# A nanobody against an Acidilobus DUF302 domain-containing protein

Our target is a DUF302 domain-containing protein from Acidilobus: MKKIAAEAREVVKEIRDLGYRCSEPEDVGDCLESYVELDDNVVRLVFLQPRYTDLILVKLTDEVSGCEEAIYSPRGLYVLANNPREAADAIISKAKMLIAKPRSGPS

Our starting binder is a nanobody: QVQLQESGGGLVQPGGSLRLSCAASGFTIRDYFLRWYRQAPGEEREFVAFIAARSGFTNYADSVKGRFTISRDNGKNTLYLQMNSLKPEDTAVYFCVAEDDSGEESWGQGTQVTVSS

Folding the sequences together gives this model.
């Protein structure tokens, strides 16, 4: 938890440096979450702890469920990155993809 | 200066309702991430509800989903928490929190909610 919290704060800092409003990571039970705003849309970031690797793993989702439900949901996109700057770039790119989907998407 | 003042707490019977208010001054609540937290005696502070700055997206702790509703009135610069179907385990001091675009938090002083028969 401490290592993932430090990485999450660094990722959020990089997202803010890219010019996006992003909330501080919050421990909500079994995961850390943050919210990034893109204009009038928000994307939830769920920071996950991969085993046996230093890679940064983040799930991008629009679900308000708990950590486990968000992780196993088919909705959303994943980012796997080597460092906080790479993670932030990928998060923003994929967040734009997620909010660009029509409201009547495959749900 | 950013200032937050909670009100609306009190004593209520199980199954009852309360609406908490958080009056903000020194900033426009639309531009901040806003949250409610609560803390019961001897326990760690617990996340309750979140509302995003611009989009108005909301999220809740599992323990309060379906019973609590976070909202805001930008015209009154006030954050609300509507609490329905209250249970004894909801007894706590409730805090509103505003987070600016750099992650800095401003906290209110808290309002006591007591749910007891």

We number sequentially along each chain, without an antibody numbering scheme. Every structure and outcome here is computed, and none is measured.

The site is largely acidic. A target loop carries Arg21, Cys22, Ser23, Glu24 and Glu26, with Arg16 on a nearby helix and Glu33, Tyr35, Glu37 and Val42 on strands. At the start, the binder's CDR1 meets that loop, CDR2 covers the strands, and CDR3 reaches the helix.

## Ala52Ile and Arg54Lys

The prediction places Ala52Ile with Arg54Lys above the starting design. In CDR2, Ala52 only grazes the target's Glu37 and Val42, whereas isoleucine rests against both, plausibly filling spare room. Arg54 sits near the like charge of the target's Arg21, and lysine largely withdraws. Backbone hydrogen bonds to the target's Glu37 go, but the binder's Arg35 gains a salt bridge to the target's Glu26. We cannot divide the credit, and both substitutions carry forward.

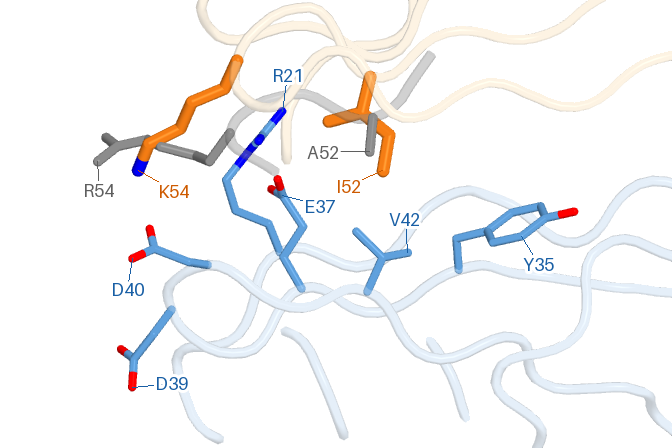
Ala52Ile and Arg54Lys near the target's Arg21, Glu37 and Val42, with old side chains gray, new ones orange and target residues blue. These views use one predicted model apiece and draw its polar contacts as dashes; only those that persist from model to model count as bonds in the text.

## Asp31Asn, Lys54Arg and Ser102Ala

Here we examine Asp31Asn, Lys54Arg and Ser102Ala, and predicted binding is essentially unaffected. Binder positions 31 and 102 hydrogen-bond through their backbones to the target's Arg21 and Arg16, respectively, and those bonds survive the new side chains. Arg54 brings back the like-charge approach to the target's Arg21, with no evident net cost. The best design so far stands.

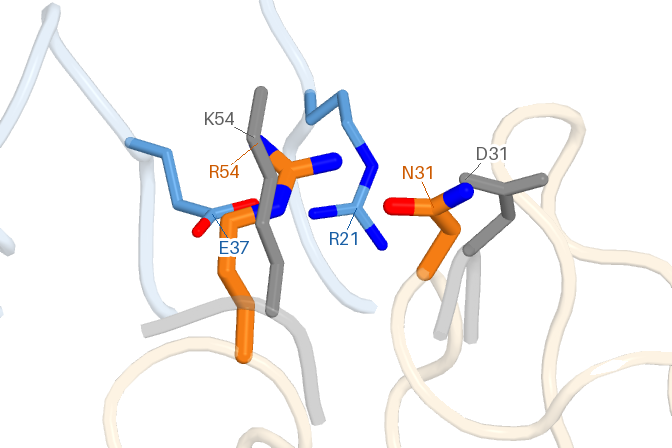
Lys54Arg and Asp31Asn with the target's Arg21 and Glu37.

## Glu99Ile

Per the model, Glu99Ile probably lowers affinity sharply. In CDR3, Glu99 forms a salt bridge with the target's Arg16 and a hydrogen bond to the backbone of its Glu24. Isoleucine's hydrocarbon side chain can supply neither, which likely explains why the model finds no reliable binding arrangement. We keep glutamate.

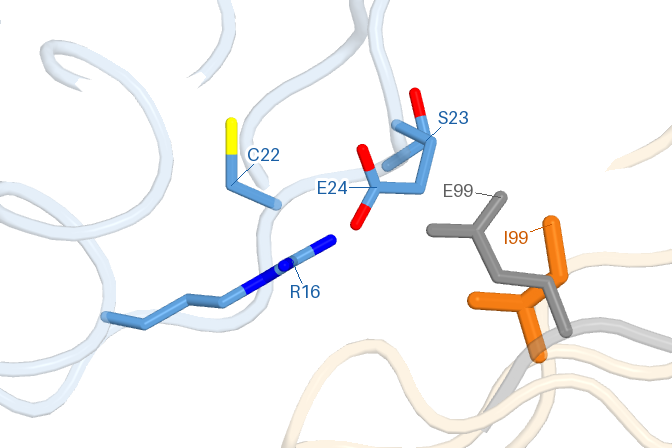
Glu99Ile beside the target's Arg16, Ser23 and Glu24.

## Phe33Trp, Ile52Thr and Glu99Asp

Together, Phe33Trp, Ile52Thr and Glu99Asp rank far below the best design so far in predicted binding. The complex is too uncertain to read new contacts from. Tryptophan may crowd the target's Arg21 to Ser23, where CDR1's Phe33 lies; threonine offers less nonpolar surface to the target's Val42; and aspartate may fall short of its Arg16. Any could be responsible, and none is kept.

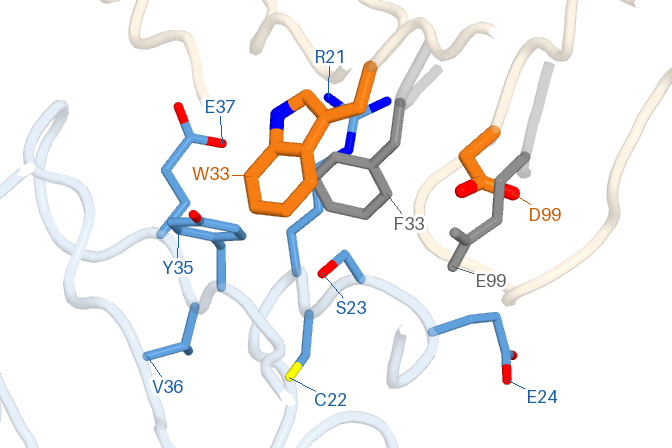
Phe33Trp and Glu99Asp near the target's Arg21, Cys22, Ser23 and Glu24.

## Arg35Asn

Next comes Arg35Asn, and predicted binding is greatly diminished. The binder's Arg35, in CDR1, pairs with the target's Glu26 and hydrogen-bonds to the backbone of its Glu24. With asparagine, the model cannot settle on a complex. A short, neutral amide presumably lacks the reach and charge this acidic loop needs, so arginine stays.

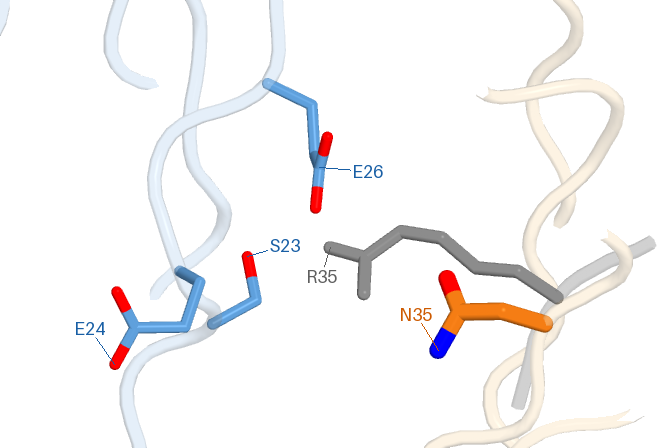
Arg35Asn facing the target's Glu24 and Glu26.

## Phe50Trp

The model suggests that Phe50Trp weakens affinity severely. Phe50, in CDR2, nestles against the target's Ser23 and Tyr35. Tryptophan is also aromatic, but it yields no trustworthy placement of the binder, perhaps because its larger ring system does not fit. We retain phenylalanine.

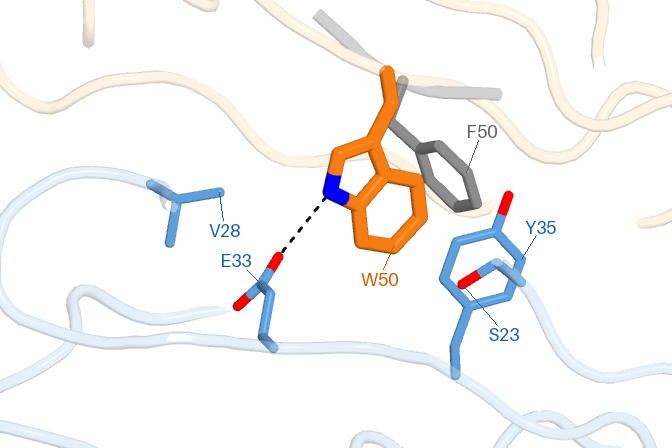
Phe50Trp with the target's Ser23 and Tyr35.

## Asp31Asn, Tyr32Ser and Phe33Ile

The prediction puts Asp31Asn, Tyr32Ser and Phe33Ile far below the best design so far. No dependable complex emerges for this CDR1 mutant, and we drop it. Asn31 is tolerated in an earlier combination, and Tyr32 only brushes the target's Arg21. Suspicion therefore falls on losing Phe33's flat ring against the target loop, although Tyr32 could help shape CDR1.

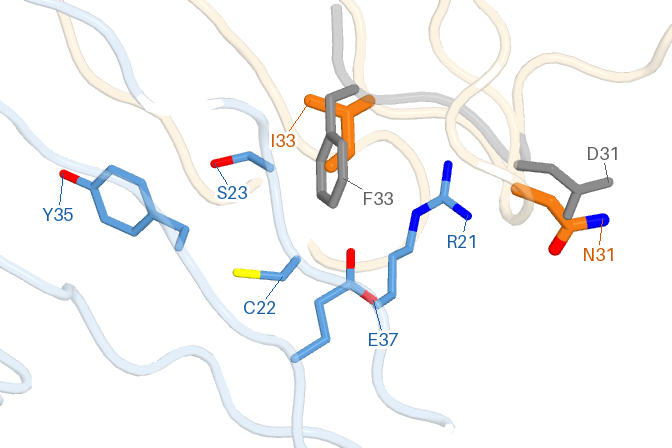
Phe33Ile and Asp31Asn by the target's Arg21, Cys22 and Ser23.

## Tyr32Asp and Phe33Ile

With Tyr32Asp and Phe33Ile, predicted binding falls steeply. Again the binder has no convincing position. A branched isoleucine may cover the target's Arg21 to Ser23 poorly, but Tyr32 changes too, so we cannot separate the effects. Both original residues remain.

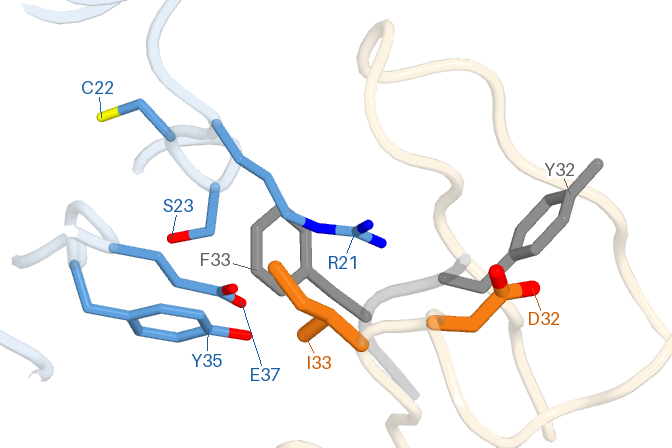
Phe33Ile and Tyr32Asp near the target's Arg21, Ser23 and Glu37.

## Asn59Trp

Per the model, Asn59Trp probably lowers affinity. Asn59, in CDR2, hydrogen-bonds to the target's Glu33 and Tyr35. Tryptophan keeps those partners and spreads onto the target's Val28, Arg44, Val64 and Ser65, while the binder's Phe57 loses touch with that same Val64. Crowding is possible, but the contacts do not clearly explain the decline. A broader footprint is no guarantee, and we set it aside.

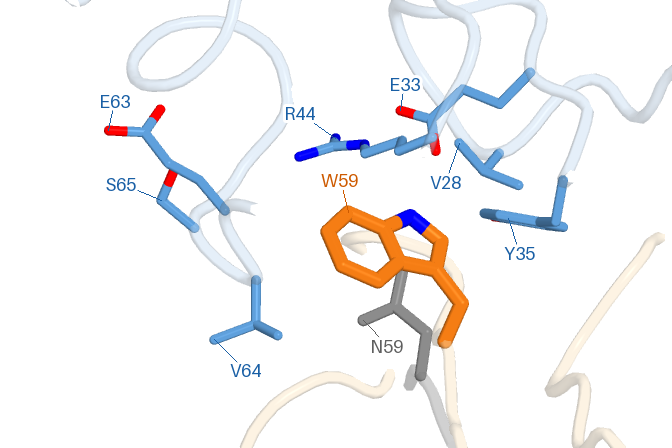
Asn59Trp among the target's Val28, Glu33, Tyr35, Arg44 and Val64.

## Glu105Phe

In the calculation, Glu105Phe comes out above the best design so far. Glu105, in CDR3, has no lasting target contact, whereas phenylalanine leans on the target's Glu24. The ring probably covers that side chain's nonpolar stem, and removing a negative charge near an acidic loop may also help. The binder's Tyr37 and Asp101 lose some packing, yet this mutant becomes our new reference.

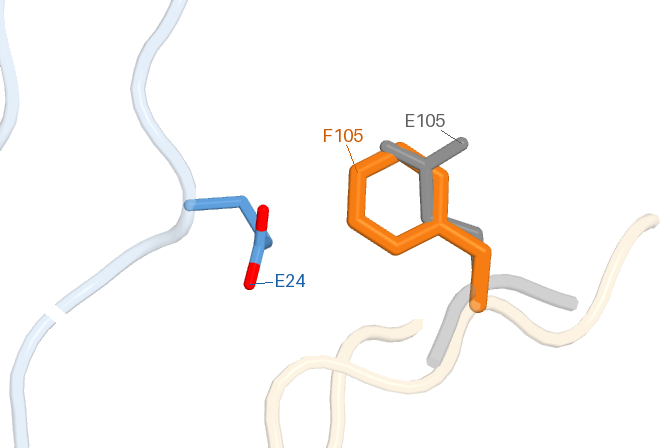
Glu105Phe next to the target's Glu24.

## Phe50Tyr and Gly103Glu

We turn to Phe50Tyr with Gly103Glu, and predicted binding is much diminished. Tyr50 adds a hydrogen bond to the target's Ser23, and Glu103 in CDR3 adds a salt bridge to its Arg16. However, Glu103 also approaches the target's negative Glu24, and the binder's Ser102 loses its backbone bond to the target's Arg16. Repulsion, lost glycine flexibility or an awkwardly buried hydroxyl could outweigh the new bonds. Neither substitution is kept.

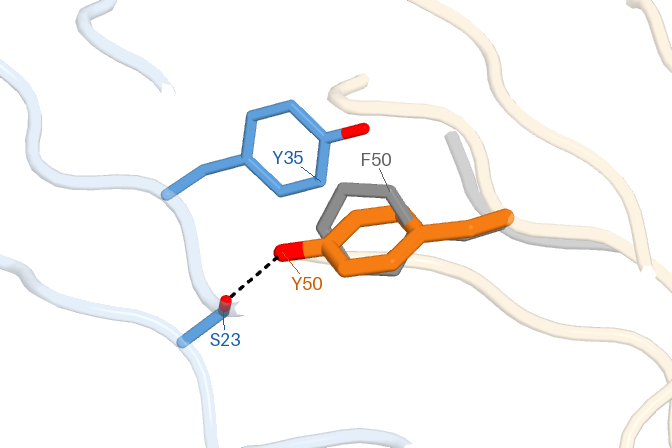
Phe50Tyr against the target's Ser23 and Tyr35.

## Lys54Arg, Asn59Ser and Ser102Ala

The model indicates that Lys54Arg, Asn59Ser and Ser102Ala leave affinity about the same. Serine preserves asparagine's hydrogen bonds to the target's Glu33 and Tyr35, Ala102 keeps the backbone bond to its Arg16, and Arg54 only skims its Glu37. Little changes at the interface, and the best design so far stays.

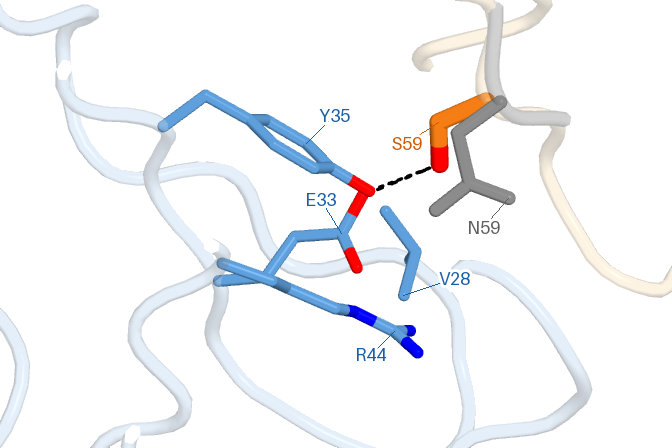
Asn59Ser with the target's Glu33 and Tyr35.

## Phe57Ile, Asn59Ser and Ser102Ala

The prediction ranks Phe57Ile, Asn59Ser and Ser102Ala above the best design so far. In CDR2, Ile57 holds phenylalanine's contacts with the target's Tyr35 and Val42 but gives up its Val64, and the binder's Ile52 shifts onto that tyrosine. Ser59 still bonds to the target's Glu33, while Ala102 loosens from its Arg16.

The serine and alanine also appear in the previous, neutral mutant, which points toward Ile57 without isolating it. A compact side chain may let CDR2 settle more snugly. All three carry forward.

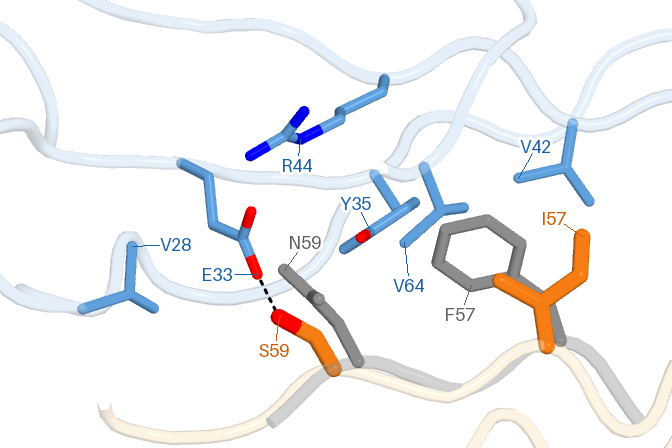
Phe57Ile and Asn59Ser by the target's Glu33, Tyr35, Val42 and Val64.

## Glu99Lys, Asp100Phe and Gly103Lys

Here we examine Glu99Lys, Asp100Phe and Gly103Lys, and predicted binding drops drastically. The model cannot place this CDR3 mutant with confidence. Asp100 and Gly103 make only glancing contacts, but Glu99 pairs with the target's Arg16, which either new lysine could repel. That fits the Glu99Ile result, though the causes are entangled here. We keep none of them.

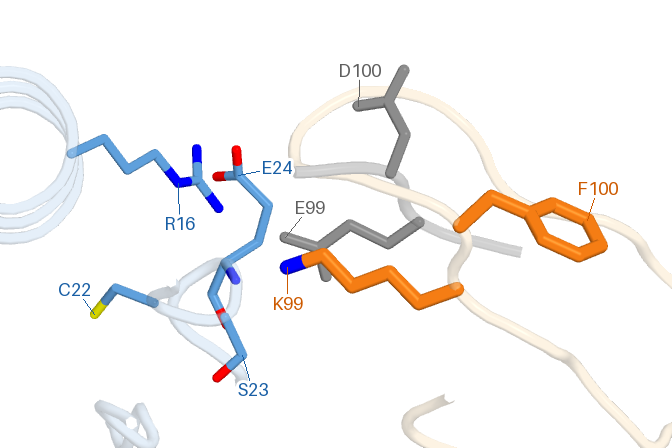
Glu99Lys and Asp100Phe near the target's Arg16, Ser23 and Glu24.

## Asp31Glu, Phe33Ile and Gly103Asp

Per the model, Asp31Glu, Phe33Ile and Gly103Asp probably cut affinity heavily. No credible complex results, and the mutant is dropped. Position 31 binds through its backbone, so the likelier problems are losing Phe33's ring and placing another acid near the target's Glu24. Both features occur in earlier low-ranking combinations.

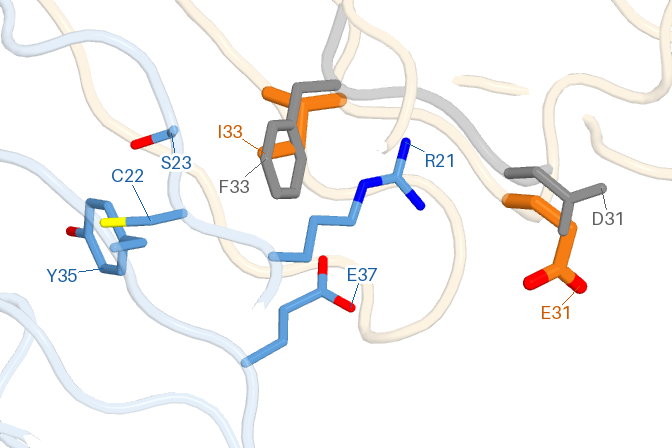
Phe33Ile and Asp31Glu with the target's Arg21, Ser23 and Glu37.

## Phe50Leu, Ile57Tyr and Asp100Gln

The calculation sets Phe50Leu, Ile57Tyr and Asp100Gln far below the best design so far. Leu50 still touches the target's Tyr35 but loses its Ser23. Tyr57 reaches the target's Val64, while the binder's Ile52 leaves the target's Tyr35, and Gln100 makes no steady contact. Disrupted packing around that tyrosine is a plausible cause, with no single substitution isolated. We discard the set.

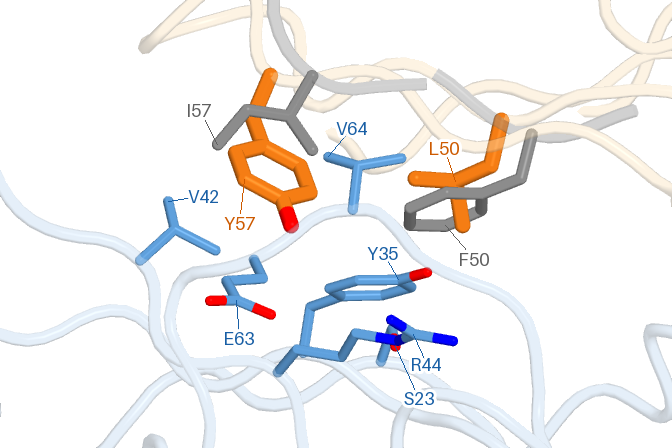
Ile57Tyr and Phe50Leu around the target's Ser23, Tyr35, Val42 and Val64.

## Phe33Leu

With Phe33Leu, predicted binding is diminished. Phenylalanine spans the target's Arg21, Cys22, Ser23 and Glu37, while leucine reaches only the serine. This lone substitution suggests that the ring's breadth matters beyond being hydrophobic. Phenylalanine stays.

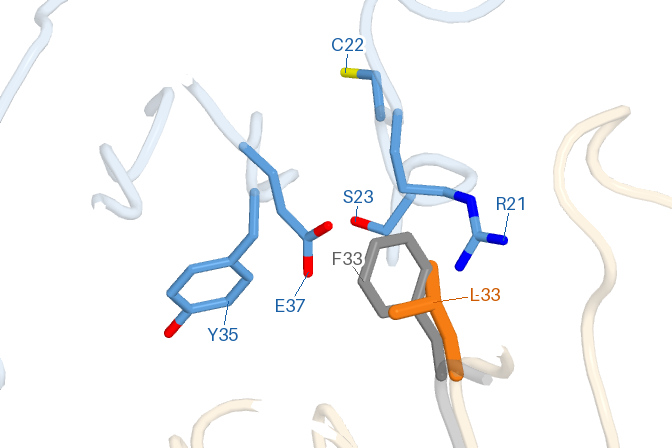
Phe33Leu beside the target's Arg21, Cys22, Ser23 and Glu37.

## What this target wants from a binder

The overall best design combines Ala52Ile, Arg54Lys, Phe57Ile, Asn59Ser, Ser102Ala and Glu105Phe. Its modelled interface is confident, and its predicted binding is far better than the start's.

Its sequence is: QVQLQESGGGLVQPGGSLRLSCAASGFTIRDYFLRWYRQAPGEEREFVAFIIAKSGITSYADSVKGRFTISRDNGKNTLYLQMNSLKPEDTAVYFCVAEDDAGEFSWGQGTQVTVSS

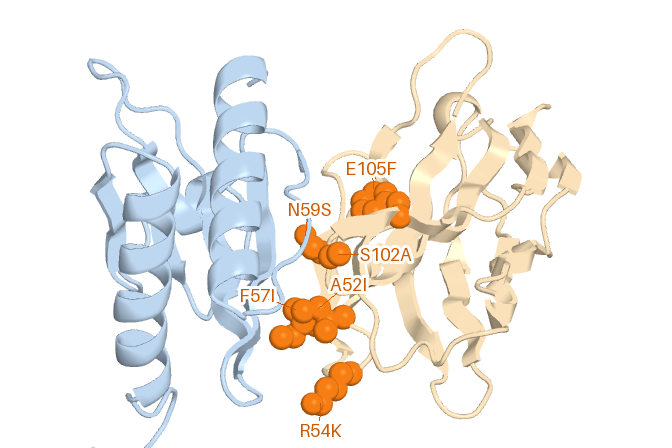
The final complex, with the target pale blue, the binder pale orange and side chains that differ from the start as orange spheres.

The predictions favor charges matched locally: binder Arg35 for the target's Glu26, and binder Glu99 for its Arg16. They favor phenylalanine at binder position 33 over the target's Arg21 to Ser23, at 50 against its Ser23 and Tyr35, and at 105 on its Glu24. Around the target's Tyr35 and Val42, the preferred design uses isoleucines at 52 and 57, with a small hydrogen-bonding residue at 59 facing the target's Glu33. Binder positions 31, 54 and 102 appear to tolerate conservative changes.

The predictions argue against removing the charge at binder positions 35 or 99, shrinking Phe33, or putting tryptophan at 50 or 59. Replacing Gly103 also looks risky, though we see that only in combinations. Above all, they favor side chains of fitting size and charge over those that simply touch more of the target.